The surface covered by this nanobody (VHH) comprised a partly hydrophobic helix face, the loop following it, and neighbouring strand and loop residues of a host cell attachment protein from Sphingomonadales. All structures and binding outcomes were computed, not measured, with each outcome reflecting a model's assessment of the interface.

Target sequence: MQLPHDTHVAVADGNRFVLFRNDGDEGLINLVDASSPDVDTTNRGGAKPEPRDLDERGHAAGVAAFLNKLVLGNEVEKLLIIADPNTLGVMRSHYHGELEKRLVGEIAKTLTNSDTSQIEQAITAA

Starting nanobody sequence: DVQLQASGGGSVQAGGSLRLSCVASQNLDSFEPLGWYRQVPGSQRERVALIFDDNTLYAGSVEGRFTISRDNAKNSIYLQMNNLKPEDSAVYYCRAGGSGVYWGQGTQVTVSS

Computed backbone of the complex, before any changes:
């Protein structure tokens, strides 16, 4: 796919989240400003850990909430989301309407362990 | 509306530290995300750091060197800048969100090699 300049790229799985920004234009993707925000929204204070699939759902919901806040605060104008199908499915159920309007696409792949050039190639091939 | 006043800029040698402050005219609870941007002449402002709820977000170029914090009792946010590099030289702006976008006046940071 072609990726507009200043598009943010969120890459997530069941327990990780990395956020990038495209400093390139549609002809040349250049992902910069990689960061790994802490979005742990599971079990705080005293409670036993949830089963693994519930922990991963809590993380996915937390990632969506984080991105909603950035969109609503006008910190993100265009967003691409890359996540495995299960994580993506949970995230979709938590999208704010404004996030949906700014969503340029979704890629159903696990790329959280991939380097930047591998992620750029995956976006180009999509 | 909120008014923001940034301060703490200055000149420092590479490897040095500075602490920026931004004081708001009112409580900041409804003005998230809060943060710092910077601008070099001829370029667009770039995001440096954000703080909202229990979350922080840093530009990759400053992660591990800069720390954003807030003091709600003083209606203030701060940017602690350590291990400064010449490429950190810019005008730094504080920003508040909420129902609008609000900017402080800039404060110049100059890092000499």
């Amino acid at each position: 796919m072609q990726l507009p300049h200043d598009t943010h790229v969120a890459v997530a799985d069941g327990n990780r989240f990395v956020l990038f920004r495209n400093d390139g234009d549609e002809g040349l993707i250049n992902l910069v400003d990689a960061s790994s925000p802490d979005v742990d929204t599971t079990n705080r204070g005293g409670a036993k850990p949830e089963p693994r699939d519930l922990d991963e759902r809590g993380h996915a919901a937390g990632v969506a909430a984080f991105l909603n806040k950035l969109v609503l605060g006008n910190e993100v104008e265009k967003l691409l989301i890359i996540a495995d199908p299960n994580t993506l499915g949970v995230m979709r159920s938590h999208y704010h309407g404004e996030l949906e309007k700014r969503l340029v696409g979704e890629i159903a792949k696990t790329l959280t362990n991939s380097d930047t050039s591998q992620i750029e190639q995956a976006i180009t091939a999509a | 509306d909120v008014q923001l006043q940034a301060s703490g800029g200055g000149s420092v040698q590479a490897g040095g530290s500075l602490r920026l402050s931004c004081v708001a005219s009112q409580n900041l609870d409804s003005f998230e995300p809060l943060g710092w941007y910077r601008q070099v002449p001829g370029s667009q402002r770039e995001r440096v750091a954000l703080i909202f709820d229990d979350n922080t977000l840093y530009a990759g170029s400053v992660e591990g060197r800069f720390t954003i914090s807030r003091d709600n009792a003083k209606n203030s946010i701060y940017l602690q800048m350590n291990n400064l590099k010449p490429e950190d030289s810019a005008v730094y702006y504080c920003r508040a969100g909420g129902s609008g976008v609000y900017w402080g006046q800039g404060t110049q940071v100059t890092v000499s090699s």

Residues were numbered sequentially along each chain, not by an antibody scheme. In the starting design, which served as the initial lead, binder Phe52, Asn55 and Leu57 lay around target Phe66, while binder Glu32 and Asp53 paired with target Lys69. Target Glu75 was surrounded by binder Pro33, Tyr37, Arg47, Leu50 and Arg95.

The E32W mutation replaced a CDR1 glutamate that formed a salt bridge with target Lys69. Predicted affinity was much lower than for the starting design. The mutant could not be placed reliably on the target, perhaps because the indole added bulk while removing a complementary charge.

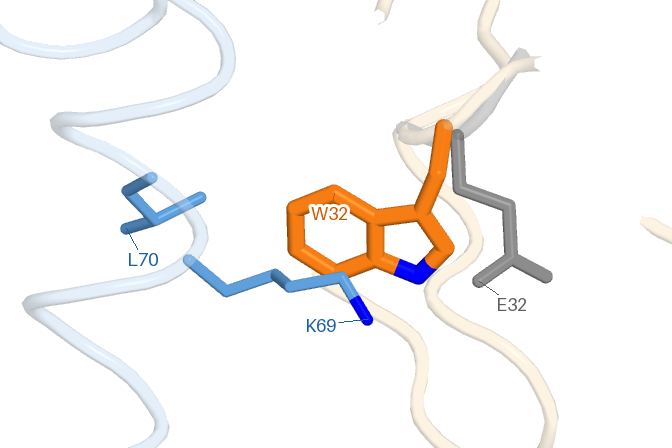
E32W is overlaid on the earlier pose near target Lys69 and Leu70, with the old side chain gray, the new one orange and target residues blue. Only one of the repeated predictions is pictured each time, with dashes for its possible hydrogen bonds; the discussion ignores those that don't recur across predictions.

P33D altered the adjacent proline, which rested against target Gly73 and Glu75. The change was computed to be strongly unfavorable, and no dependable binding geometry emerged. A carboxylate here would probably have repelled Glu75.

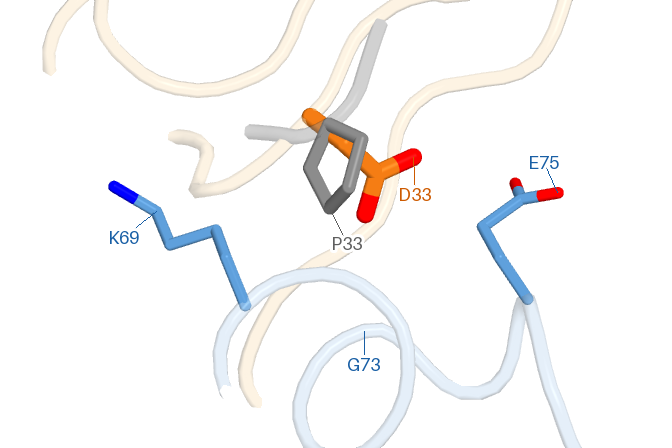
P33D is superimposed on the earlier pose beside target Lys69, Gly73 and Glu75.

In CDR2, Y58P exchanged a tyrosine that only grazed target Ser35. Predicted affinity fell sharply, and the mutant's placement was uncertain. With so little contact to lose, proline's restricted backbone and missing amide hydrogen were the likelier causes.

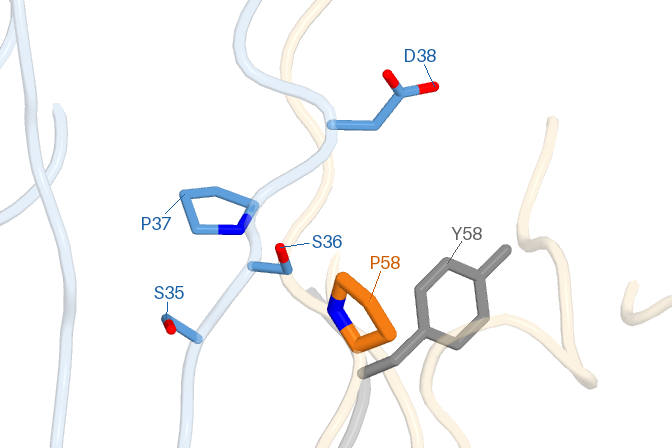
Y58P is shown with target Ser35, Ser36, Pro37 and Asp38.

D53Q neutralized the CDR2 aspartate that shared target Lys69 with binder Glu32. This mutant had far lower predicted affinity and no well-defined complex, suggesting that a neutral amide could not substitute for the salt bridge.

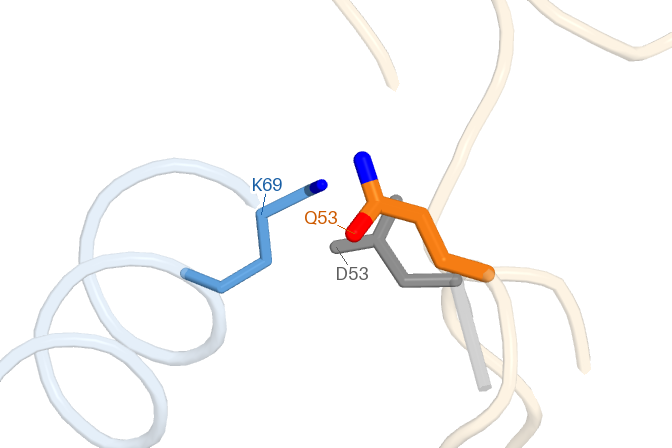
D53Q is laid onto the earlier pose next to target Lys69.

N55F put an aromatic ring in place of a CDR2 asparagine lying against target Phe66. Predicted affinity was lower. The ring reached target Val39, Arg44, Ala65 and Phe66, but binder Leu57 lost contact with target Leu70, so accommodating it may have disturbed neighbouring packing.

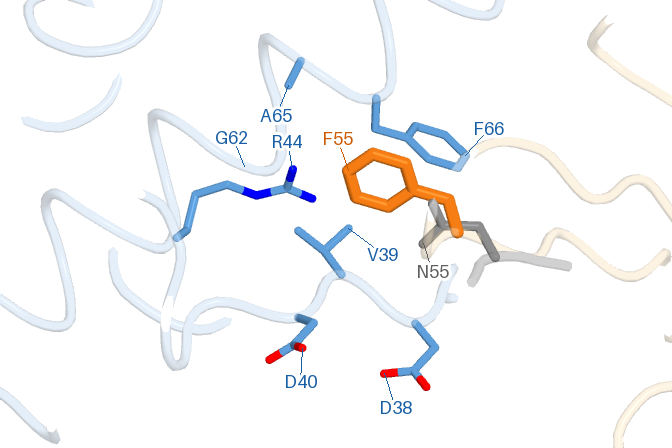
N55F is shown among target residues including Val39, Arg44, Ala65 and Phe66.

Y58L substituted leucine for the tyrosine at the edge of target Ser35. The mutation was computed to be favorable, and the mutant became the current lead. Leu58 itself still hardly met Ser35, but binder Asp54 now contacted target Asp40, binder Asn55 hydrogen-bonded to the Asp40 backbone, and binder Thr56 made a backbone-to-backbone hydrogen bond with target Asp38. The benefit therefore seemed indirect, with the smaller side chain letting CDR2 settle against this target loop.

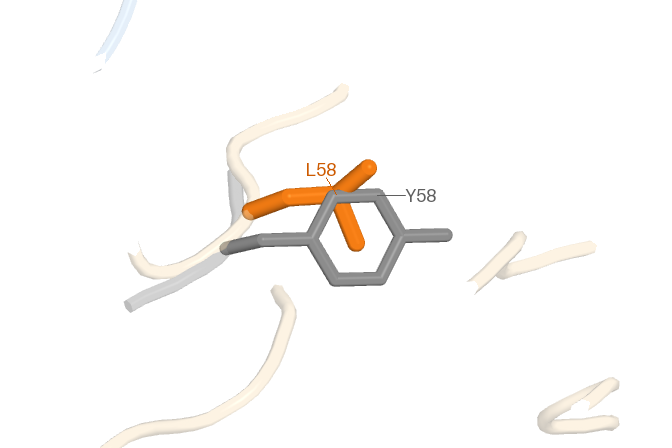
Y58L is shown with no target residue close enough to be drawn.

E32V/L58Y replaced Glu32, only marginally in contact with target Lys69 in the current lead, and restored tyrosine near target Ser35. Predicted affinity dropped steeply, with no reliable placement of the binder. The reversion presumably surrendered the preceding gain, although its effect could not be separated from that of losing the acid.

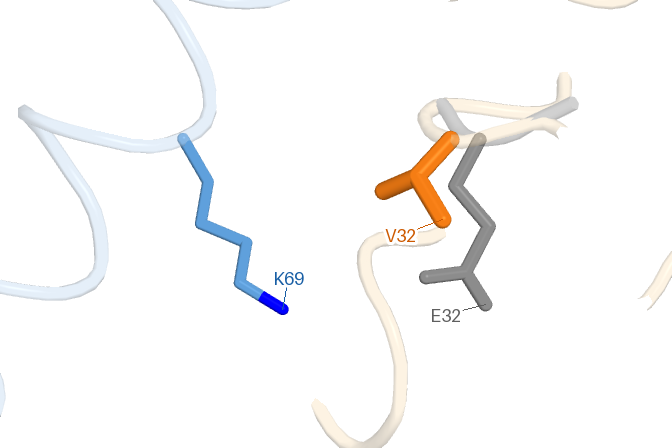
E32V is overlaid on the earlier pose beside target Lys69.

S30T/P33T changed two CDR1 residues: Ser30, which had no persistent target contact, and Pro33, which in this lead lay against target Gly73. Predicted affinity was higher, and both mutations were carried forward with Y58L. Thr30 likewise made no steady contact, whereas Thr33 touched Gly73 and target Glu75 and hydrogen-bonded to the latter. Binder Glu32 and Leu57 gained contacts with target Leu72 and Phe66, respectively, and binder Arg95 gained a hydrogen bond to the target Asn74 backbone. The Thr33 hydroxyl offered a plausible explanation, but neither mutation was tested alone.

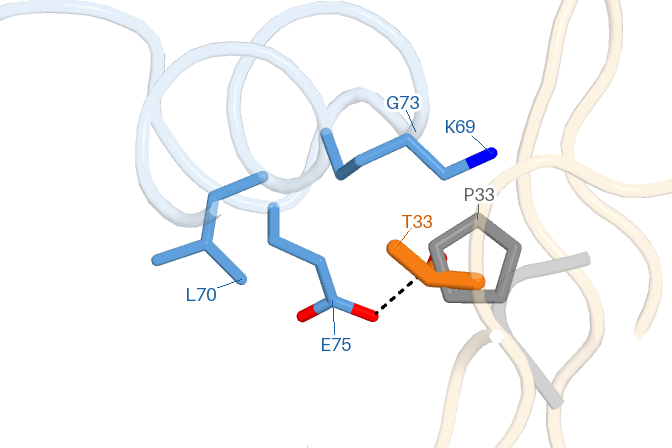
P33T is shown with target Lys69, Leu70, Gly73 and Glu75.

T33L then replaced the threonine that contacted target Gly73 and hydrogen-bonded to Glu75. Relative to the current lead, it was computed to be highly unfavorable. Leucine packed against target Leu70, Gly73 and Glu75 without that bond, and binder Glu63 lost its hydrogen bond to the target Ser36 backbone. A larger, nonpolar side chain probably fitted poorly beside the carboxylate and shifted the binder.

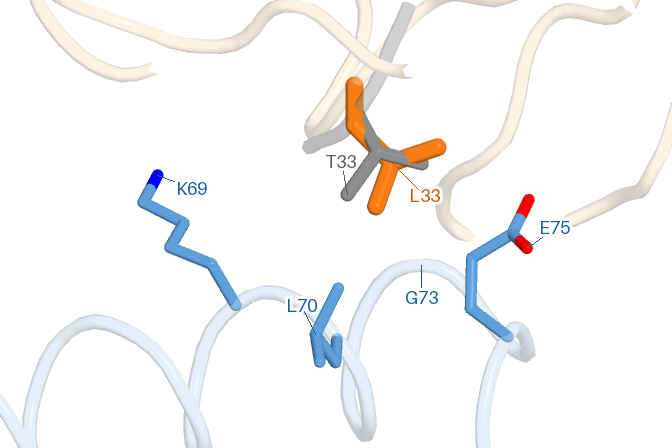
T33L is shown beside target Lys69, Leu70, Gly73 and Glu75.

In CDR3, G98Y added a side chain to a glycine whose backbone hydrogen-bonded to target Asn74. Much lower predicted affinity resulted. Tyrosine merely brushed target Leu72 and Asn74, and the hydrogen bond disappeared. Binder Val101 gained contact with Asn74, but binder Leu57 traded target Pro37 for Ser35, and binder Glu63 lost its bond to target Ser36. Glycine may have allowed a close approach that the ring prevented.

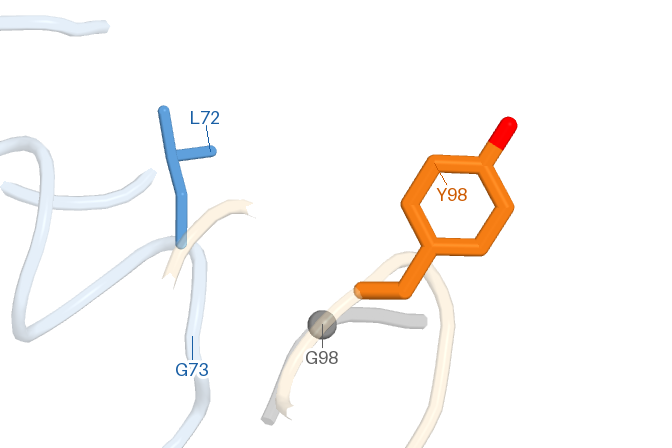
G98Y is shown with target Leu72 and Gly73.

T56R/V101F combined mutations at Thr56, whose backbone paired with that of target Asp38, and at Val101 in CDR3, which lightly touched target Asn74. The pair was computed to be very unfavorable and yielded no trustworthy complex. Added bulk at either site could have been responsible.

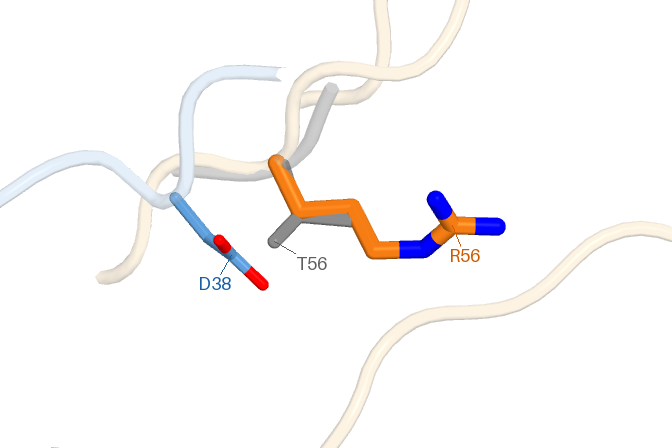
T56R is superimposed on the earlier pose near target Asp38.

L57T/G97N altered the CDR2 leucine seated on target Pro37 and Phe66, along with a CDR3 glycine that skimmed target Gly73. Predicted affinity was far below that of the current lead, and the binding mode was unresolved. Reduced hydrophobic packing, an altered CDR3 conformation or both might have contributed.

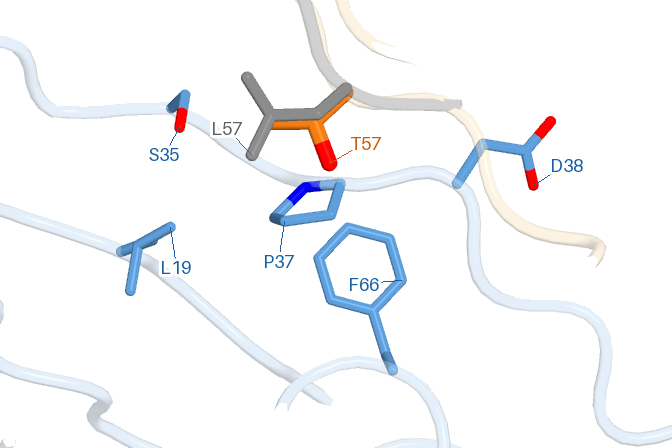
L57T is laid onto the earlier pose among target residues including Leu19, Pro37 and Phe66.

L50G removed a CDR2 side chain that lay against target Glu75. A large loss of predicted affinity followed, without a credible bound arrangement. Glycine probably left a gap beside Glu75 and may also have loosened the binder's local structure.

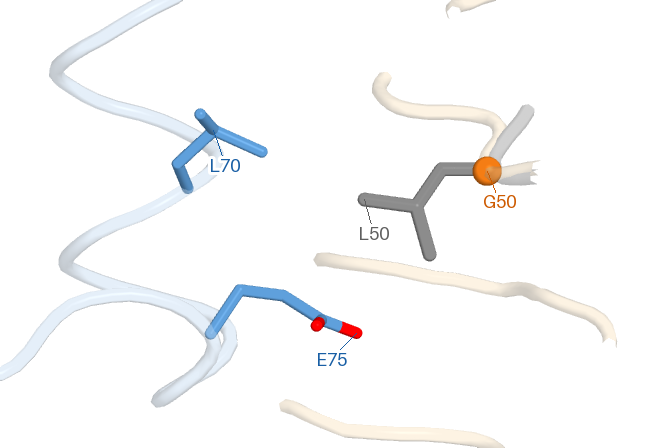
L50G is overlaid on the earlier pose with target Leu70 and Glu75.

R95S replaced the CDR3 arginine that formed a salt bridge with target Glu75 and hydrogen-bonded to the backbones of Gly73 and Asn74. It was computed to be strongly unfavorable, and the binder's position became uncertain. Serine presumably lacked both the charge and the reach for these interactions.

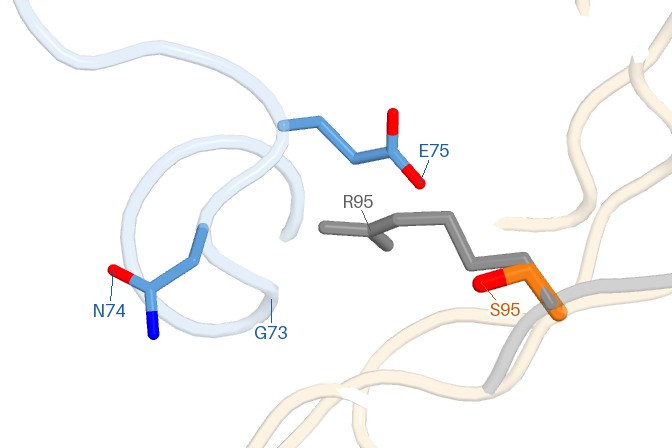
R95S is superimposed on the earlier pose beside target Gly73, Asn74 and Glu75.

L58I/R95A changed the leucine bordering target Ser35 and the same arginine spanning target Gly73 to Glu75. Predicted affinity was much lower, and no reliable complex was obtained. Loss of the arginine was a likely cause given R95S, though a contribution from isoleucine could not be excluded.

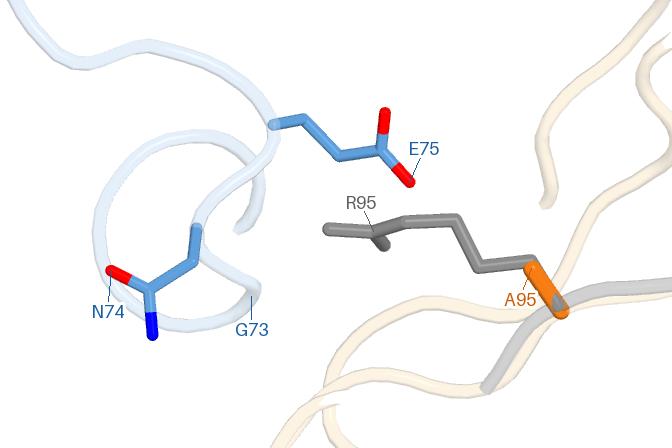
R95A is laid onto the earlier pose with target Gly73, Asn74 and Glu75.

L57F enlarged the leucine in contact with target Pro37 and Phe66. The mutation was computed to be markedly unfavorable and left the binding geometry undefined. Hydrophobicity alone appeared insufficient here, as the rigid ring may not have fitted the space that leucine occupied.

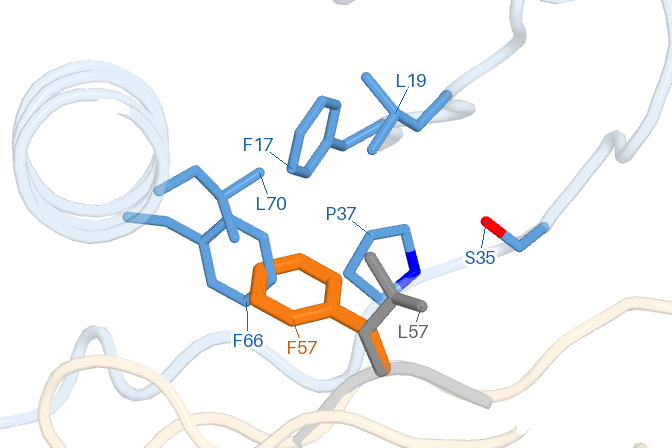
L57F is overlaid on the earlier pose among target residues including Leu19, Pro37, Phe66 and Leu70.

The best design overall was S30T/P33T/Y58L, with a confidently modelled interface and much higher predicted affinity than the starting nanobody.

Final nanobody sequence: DVQLQASGGGSVQAGGSLRLSCVASQNLDTFETLGWYRQVPGSQRERVALIFDDNTLLAGSVEGRFTISRDNAKNSIYLQMNNLKPEDSAVYYCRAGGSGVYWGQGTQVTVSS

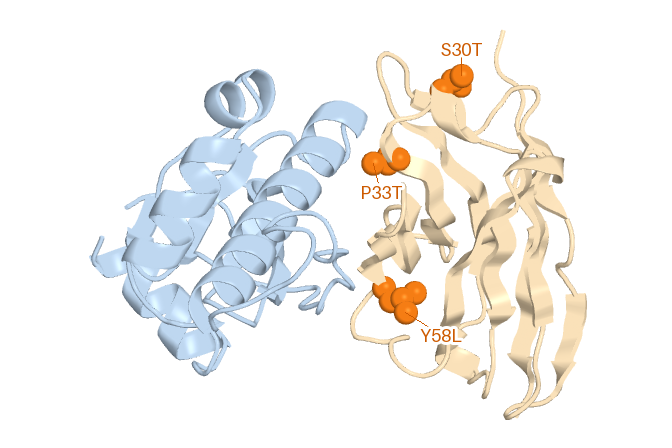
The final complex is shown with the target pale blue, the binder pale orange and side chains that differ from the start as orange spheres.

Taken together, the predictions favored a binder that surrounded target Glu75 with positive charges and hydrogen-bond donors. These came from Arg95, Thr33 and the unmutated framework residues Arg47 and Tyr37, with Leu50 packing alongside. Target Lys69 was best matched by acids at binder positions 32 and 53, and the hydrophobic patch around target Phe66 was covered by binder Phe52 and Leu57. At the margins, the predictions favored leucine at binder position 58, backbone hydrogen bonding to the target loop through Asn55 and Thr56, and glycine at position 98. They disfavored an acid or a bulky nonpolar residue at binder position 33, proline at 58, truncation of Leu50 or Arg95, and the aromatic side chains tried at 32, 55, 57 and 98, even where these created new contacts.